Varying a minibinder against a bacterial sulfotransferase

An exposed strand offers backbone hydrogen bonds, but water competes for them, and a partner must also accommodate the surrounding side chains. That was the problem on a sulfotransferase family protein from Alphaproteobacteria, where such a strand lay among nonpolar and charged residues. All structures and binding outcomes here were computed by a model, not measured.

Target sequence: MKVPRNIFESLVSNAGLPMIFVHTPKCGGSFVGQAFGQRLTRCPTLRWPEAKGHKTYLEYREIFGKRGVHLSDFVIFTVIRNPWDWHLSWYNYVSKDTNGTKSGMRLEHEQIRNLTFSEYTKWLEDQQQPRSPNDYARRQVSDWIIDENGDVAVNEILRQEALQDELSALKRKYGLYINIPTGKRVNASRQTDDYRKAYTTEDAERIARRHSRDLTLFGYRFE

Starting 89-residue minibinder: MEEEFDVTVPVPNPENIEATSFSPAPSKDVELEVTPRPAPGNRVTLHIRARFPFDFSDPRQTEALIEVILKDRVTGQLQLVEIRLRPRQ

Modelled complex:
């Protein structure tokens, strides 16, 4: 006769709605991560080590599909950003040499460090498609959230320009137990007004062409 | 560790519940199998067979966390269940 060995106790709780964050680069992912904090169990891509980083909807579908988990079982959300503001933020981020702390961007840094922003926008046109998975500057934001048919496959699209309010609305809509940061400039760039000063008309048109699907889907304007 | 145990969770429609083990992710050192069984009073019993590298004797490891997704296959309603395993005294 076997006597069961009980070396642990189990505590069970309802953690709410399962969620996935499609983490688009330079769209406020740190703010999202702060809000979810130690409650990452509701957003596995922020916590799950093999799913961390900047992965597309299709990449997550493959990762989870190998485990028999369908993405339709989740609320999937992402953050988008004005593409002209995004490129200014990206250019400033990658062109700055901060003692090589951005070593994953070293090649791109060396290619653009001596370019003006206008020259950067022209440099993007040397190839339309991304040169590597990490060539984020040559992607549209919608590239992160479409399926193989080009259809938007995520449930919730939040705007970086109002991310605190957008996450607050997401929290209310789904009853999330998250702590949304307050009282700081969590979106450190001056987003809508300042980016326009960095563009000529021609440079703005280059970005508009590159992001034409984003503009159609999300309604961003150079204003 | 390698353990087999039951937990019981309130749900509206226990006869409709599908369960998927979600976390920790499967690996050479991790295996999770979850089988739901309806229980009286709007509850589902989850039978869990779990093997993962948790050392209850390590004072830095105070708990293991298992996550299971429950889906009502009729309504589509989803529920994430957290199961925390802690050493007994």
């Amino acid at each position: 006769m076997k006597v069961p060995r009980n070396i642990f106790e189990s505590l069970v709780s309802n953690a709410g709605l399962p969620m996935i964050f499609v983490h688009t680069p330079k769209c406020g992912g740190s703010f999202v991560g702060q809000a979810f904090g130690q409650r990452l169990t509701r957003c596995p891509t922020l916590r799950w080590p093999e799913a961390k980083g900047h992965k597309t909807y299709l990449e997550y579908r493959e990762i989870f599909g190998k485990r028999g988990v369908h993405l339709s079982d989740f609320v999937i959300f992402t953050v988008i950003r004005n593409p002209w503001d995004w490129h200014l933020s990206w250019y400033n981020y990658v062109s700055k040499d901060t003692n090589g702390t951005k070593s994953g961007m070293r090649l791109e840094h060396e290619q653009i460090r001596n370019l003006t922003f206008s020259e950067y926008t022209k440099w993007l046109e040397d190839q339309q498609q991304p040169r590597s998975p990490n060539d984020y500057a040559r992607r549209q934001v919608s590239d992160w959230i479409i399926d193989e048919n080009g259809d938007v496959a995520v449930n919730e699209i939040l705007r970086q320009e109002a991310l605190q309010d957008e996450l607050s609305a997401l929290k209310r809509k789904y009853g999330l137990y998250i702590n949304i940061p307050t009282g700081k400039r969590v979106n450190a760039s001056r987003q809508t007004d300042d980016y326009r000063k960095a563009y000529t008309t021609e440079d703005a048109e280059r970005i508009a062409r590159r992001h034409s699907r984003d503009l159609t889907l999300f309604g961003y304007r150079f204003e | 560790m390698e353990e087999e145990f039951d937990v019981t969770v309130p749900v509206p429609n226990p006869e409709n519940i599908e369960a998927t083990s979600f976390s920790p992710a499967p690996s050479k050192d991790v295996e999770l199998e979850v089988t739901p069984r309806p229980a009286p009073g709007n509850r589902v019993t989850l039978h869990i067979r779990a093997r993962f590298p948790f050392d209850f004797s390590d004072p830095r490891q105070t708990e293991a966390l298992i996550e299971v997704i429950l889906k009502d296959r009729v309504t589509g309603q989803l529920q994430l269940v957290e199961i925390r395993l802690r050493p007994r005294q």

Each mutant was made from, and compared with, the best binder so far, called the baseline.

1. Binder Ile83, which touched target Val12, and Arg84, whose backbone paired with target Leu11, were both changed to His. With these mutations, predicted affinity fell sharply. No reliable pose emerged; the rings may have disturbed strand pairing.

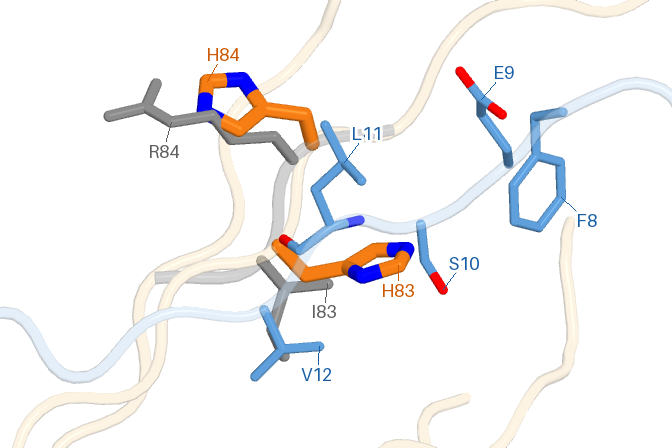
Ile83 and Arg84 to His, overlaid on the baseline pose near target Leu11 and Val12, with old side chains gray, new ones orange and target residues blue. Dashes in these pictures mark polar contacts in a single prediction; the description keeps to bonds found in a majority of the models.

2. This mutant combined Glu3 to Trp, Ile69 to Trp and Arg84 to Asn. On the target, the glutamate had touched Phe8, the isoleucine Pro18 and Phe74, and the arginine Leu11. The model suggested severely hindered recognition and could not place the binder confidently, perhaps because of the added bulk.

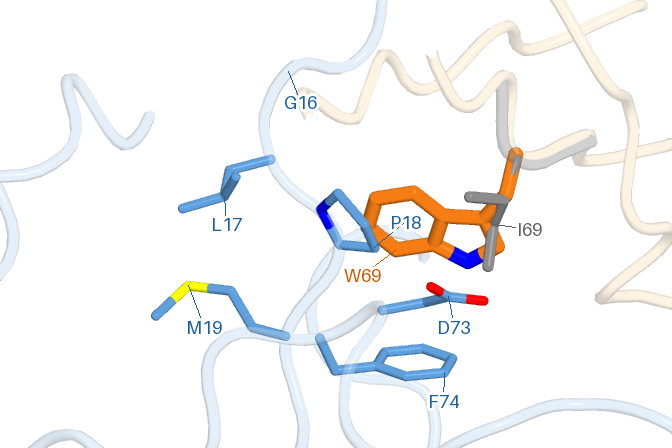
Ile69 to Trp, overlaid on the baseline pose near target Pro18 and Phe74.

3. Phe5 to Tyr altered a first-strand contact with target Phe8, and Leu80 to Phe a residue paired with target Ala15 and Gly16. Once both were introduced, expected binding became much weaker. The pose was too uncertain to show why.

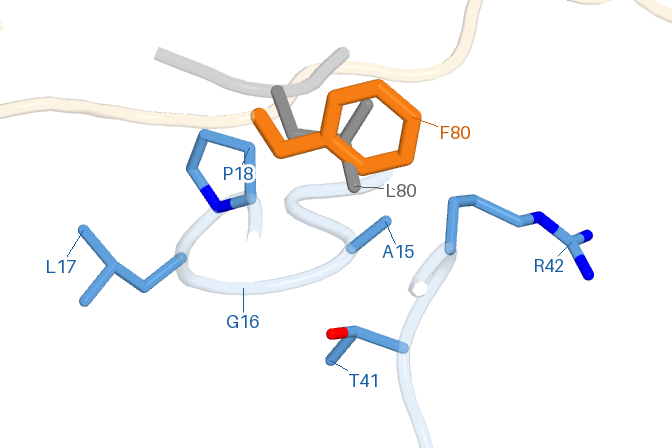
Leu80 to Phe beside target Ala15, Gly16 and Pro18.

4. Leu65 to Phe, at a position without steady target contact, joined Ile83 to Leu and Arg84 to Lys, opposite target Val12 and Leu11. Predicted affinity fell, with no dependable pose. Leucine favors strands less than isoleucine does, which may have contributed.

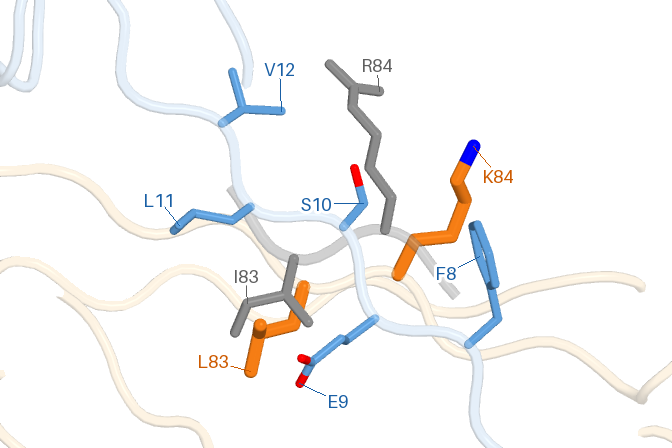
Ile83 to Leu and Arg84 to Lys beside target Leu11 and Val12.

5. Leu78 to His replaced a strand residue resting on target Pro18 and Asp73. The model suggested that this alone greatly hindered recognition. The binder's placement was unclear, but a rigid ring may have fitted this spot poorly.

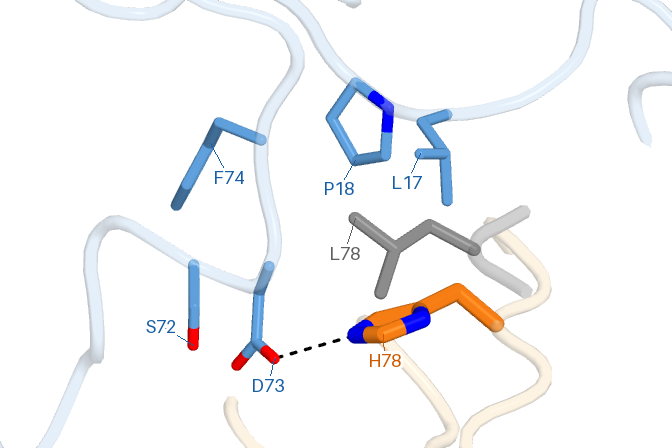
Leu78 to His near target Pro18, Asp73 and Phe74.

6. Ile69 to Tyr, facing target Pro18 and Phe74, came with Arg86 to Phe, where the arginine had paired with target Glu9 and leaned on target Leu11. The mutant became a much weaker predicted binder, without a settled pose. Either ring might have crowded the interface.

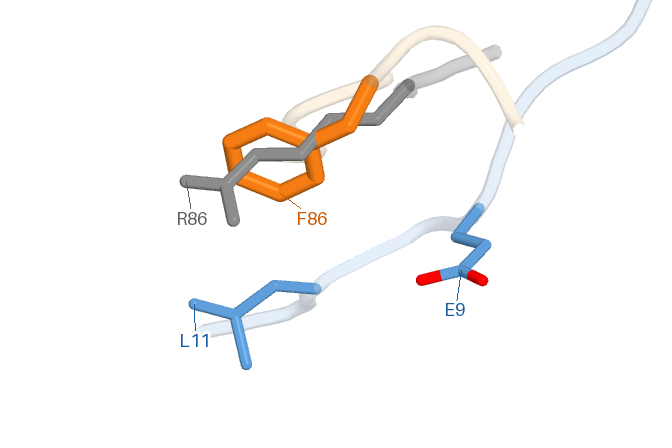
Arg86 to Phe beside target Glu9 and Leu11.

7. Ser23 to Trp changed a loop residue grazing target Arg47, and Val81 to Gly a strand residue brushing target Val12 and Ser13. Computed affinity dropped steeply, and no convincing complex formed. Glycine could have loosened the strand, or tryptophan obstructed the loop.

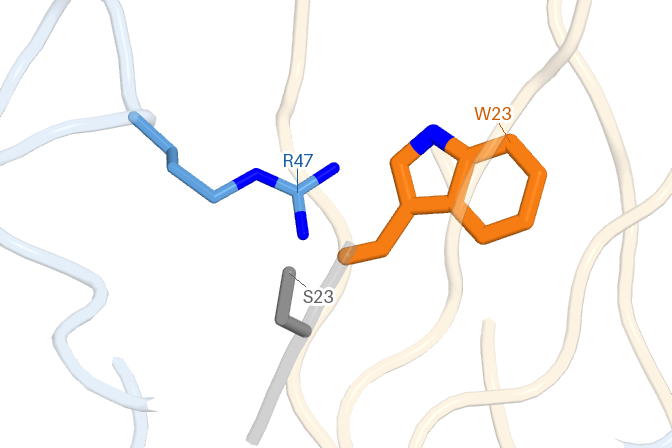
Ser23 to Trp near target Arg47.

8. Next came Ala25 to Val, Leu78 to Glu and Arg88 to Lys. On the target, the alanine had met Trp48 and Arg67, the leucine Pro18 and Asp73, and the arginine Asn6 through Glu9. Modelled recognition suffered badly, leaving the pose unresolved. Repulsion from target Asp73 or loss of the arginine's hydrogen bonds were plausible causes.

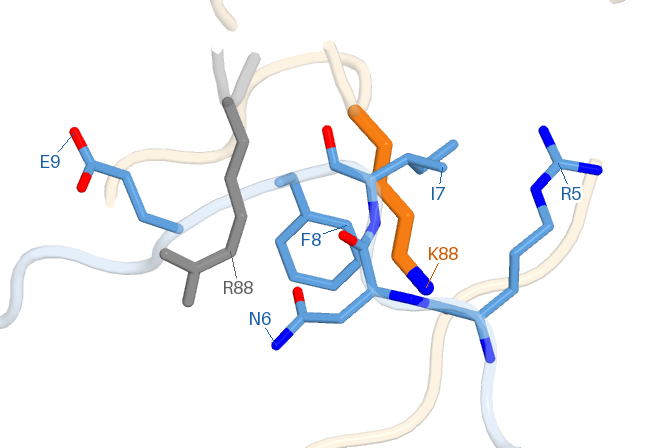
Arg88 to Lys, overlaid on the baseline pose near target Asn6, Ile7 and Phe8.

9. Pro26 to Trp replaced a loop contact with target Arg67, and Leu78 to Asn the contact with target Pro18 and Asp73. Predicted binding became neither appreciably tighter nor weaker. The tryptophan found no steady partner, while the asparagine still touched target Pro18 and hydrogen-bonded to the backbone of target Asp73, possibly offsetting packing lost elsewhere. The starting design remained the baseline.

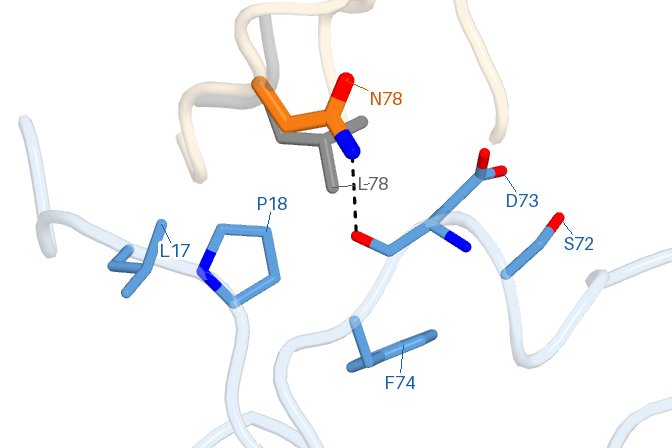
Leu78 to Asn beside target Pro18 and Asp73.

10. Glu3 to Leu changed a first-strand residue lying against target Phe8. With it introduced, predicted affinity rose, and this mutant became the baseline. The leucine touched both Val3 and Phe8 of the target, while binder Met1, Glu2 and Glu4 gained contacts with the target's N-terminus. Replacing a charge between nonpolar groups probably helped the chain ends pair.

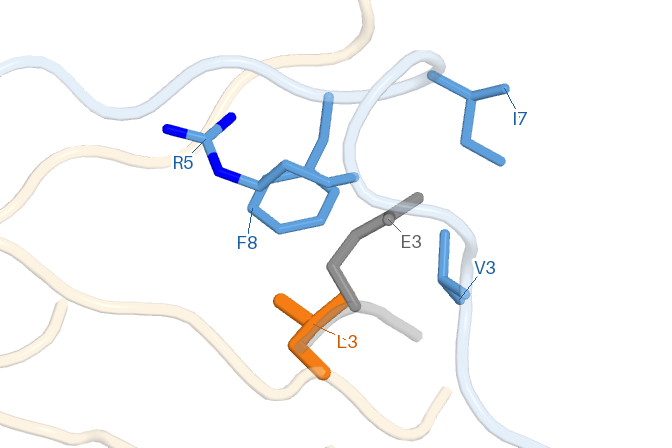
Glu3 to Leu near target Val3 and Phe8.

11. Ile69 to His altered a strand residue nestled against target Pro18, Asp73 and Phe74. The model suggested strongly impaired recognition. Histidine still reached the proline and phenylalanine, but binder Pro24 lost its backbone hydrogen bond to target Trp48. Burying a polar ring against this largely nonpolar patch was probably costly.

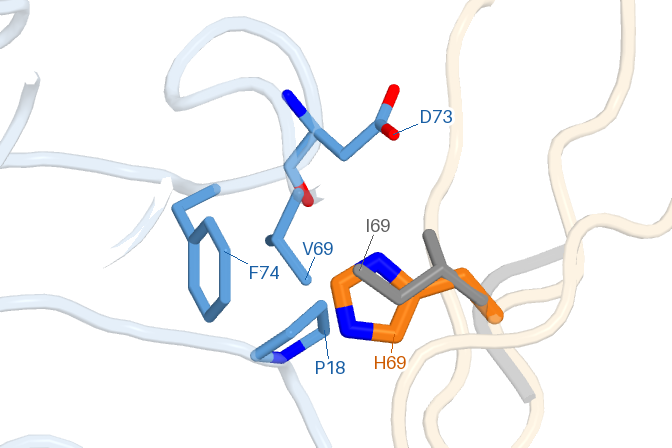
Ile69 to His beside target Pro18 and Phe74.

12. Leu3 to Ile, against target Val3 and Phe8, accompanied Phe22 to His, against target Phe64, Arg67, Val69 and Phe74. The result was a far weaker binder in the model. Isoleucine kept its partners, whereas histidine only skimmed target Trp48 and Arg67. Lost aromatic packing seemed the likelier cause, though neither mutation was tested alone.

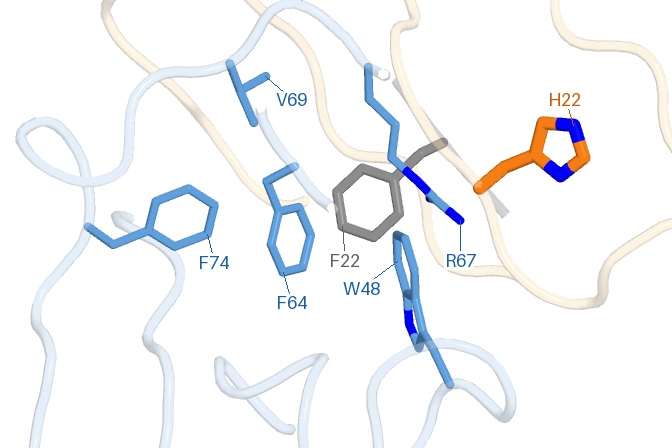
Phe22 to His near target Trp48, Phe64 and Phe74.

13. Glu2 to Met and Glu82 to Arg changed residues whose backbones paired with target Val3 and Ser13, respectively; the latter glutamate also formed a salt bridge with target Arg47. Predicted affinity fell sharply. Both pairings survived, but the bridge vanished, suggesting a penalty for reversing the charge.

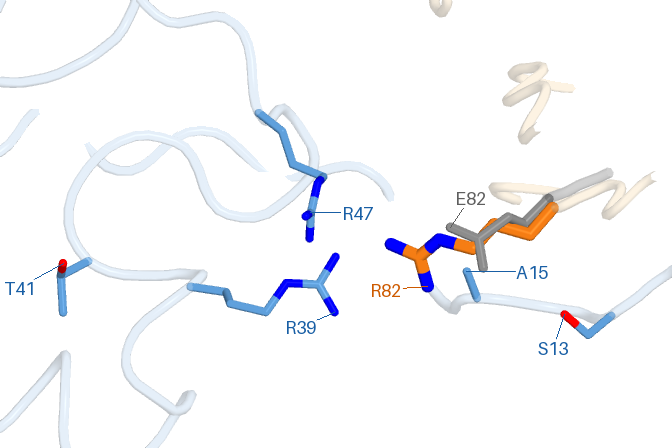
Glu82 to Arg near target Ser13, Ala15 and Arg47.

14. This mutant carried Glu2 to Leu, Phe5 to Gln and Ile69 to Tyr. On the target, the glutamate had contacted Met1 through Val3, the phenylalanine Phe8 and Ser10, and the isoleucine Pro18, Asp73 and Phe74. Modelled recognition was greatly hindered. Glutamine hydrogen-bonded to the target backbone and tyrosine reached target Pro44, but binder Met1 and Leu3 left target Val3. The new bonds apparently could not compensate for disturbed packing.

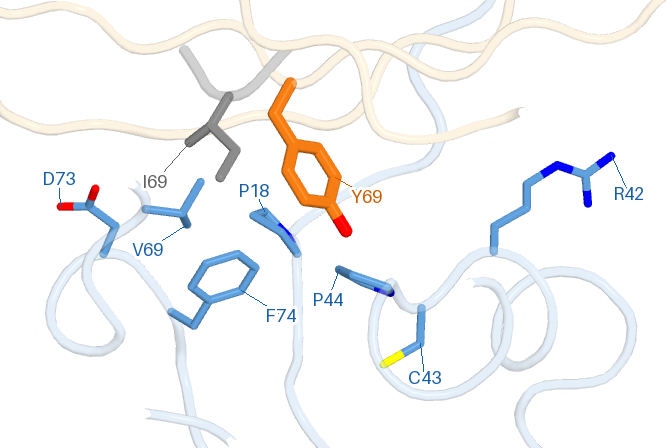
Ile69 to Tyr near target Pro18, Pro44 and Phe74.

15. Ala25 to Gly and Lys28 to Glu lay in a loop, where the alanine's backbone had hydrogen-bonded to target Arg67 and the lysine lacked steady contact. The mutant became a tighter predicted binder and the new baseline. Glycine only grazed target Trp48 and Arg67, and glutamate sat near the like charge of target Glu50, so the contacts did not explain the gain.

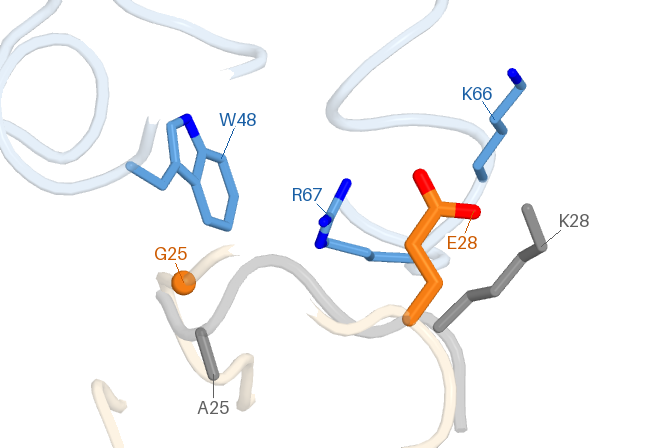
Ala25 to Gly and Lys28 to Glu, with target Trp48 and Arg67.

16. Leu3 to Phe and Phe5 to Leu exchanged residues touching target Phe8, while Lys71 to Glu replaced the salt-bridge partner of target Asp73. Computed affinity dropped steeply, with no trustworthy pose. Charge repulsion was a plausible cause, as was mismatched packing.

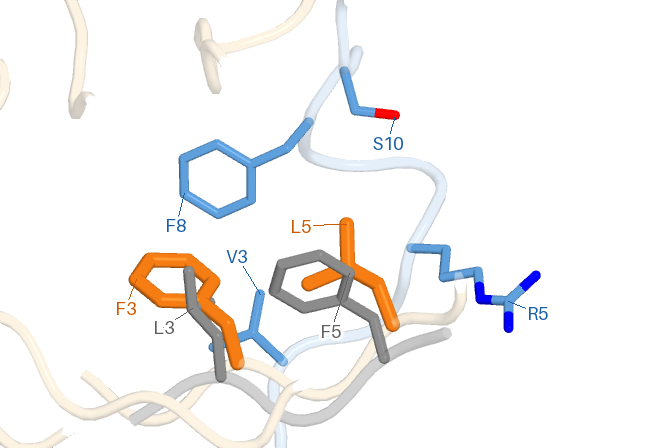
Leu3 to Phe and Phe5 to Leu near target Val3, Phe8 and Ser10.

17. Ser21 to Ala changed a residue brushing target Val69, Glu28 to Lys restored a positive charge near target Glu50, and Gln61 to Val altered a loop position without steady contact. The model suggested enhanced recognition, and all three were kept. Alanine and valine gained no partners, lysine lightly touched target Glu50 and Arg67, and binder Pro24 paired with the backbone of target Arg47. Relief of repulsion may have helped.

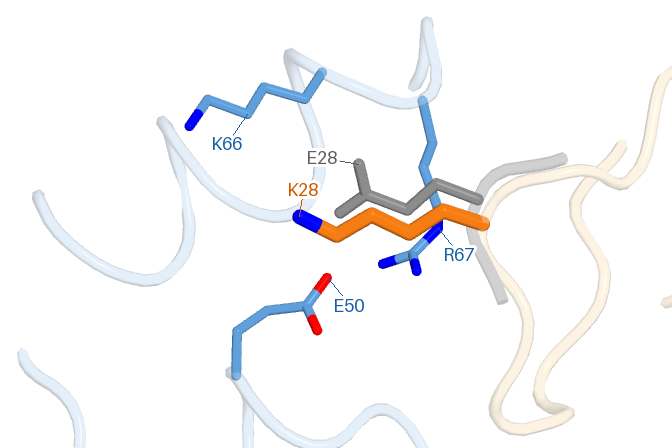
Glu28 to Lys near target Glu50 and Arg67.

This last mutant was the best overall, with far better predicted binding than the start. It retained Glu3 to Leu, Ser21 to Ala, Ala25 to Gly and Gln61 to Val.

Final sequence: MELEFDVTVPVPNPENIEATAFSPGPSKDVELEVTPRPAPGNRVTLHIRARFPFDFSDPRVTEALIEVILKDRVTGQLQLVEIRLRPRQ

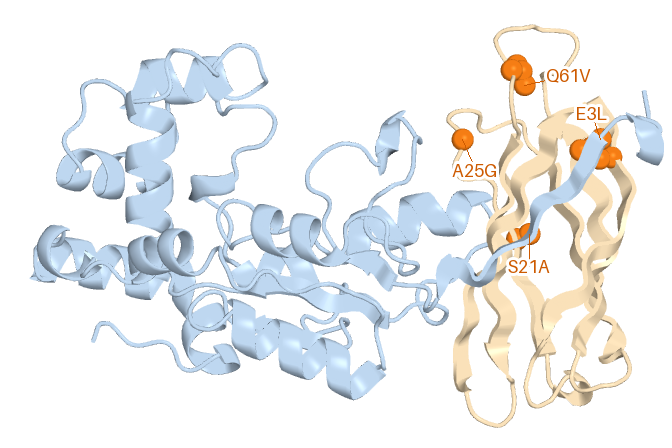
The final complex, with the target pale blue, the binder pale orange and side chains differing from the start as orange spheres.

The predictions favored a binder strand that paired with the target through the backbones of Leu80, Glu82, Arg84 and Arg86, supported by well-fitted nonpolar side chains. These were Leu3 and Phe5 around target Phe8, Phe22 against target Trp48, Phe64 and Phe74, and Ile69 and Leu78 on target Pro18. Binder position 78 also tolerated Asn in one combination, but not His alone.

Among polar contacts, the favored design kept Lys71 opposite target Asp73 and Arg88 hydrogen-bonded to the target backbone. It also held Gly25 and Lys28 in a loop, though neither was tested alone. The predictions argued against histidine on the nonpolar patches and, less certainly because mutations came together, against large rings at binder position 69, charge reversals at 71 and 82, and substitutions likely to unsettle the pairing strand.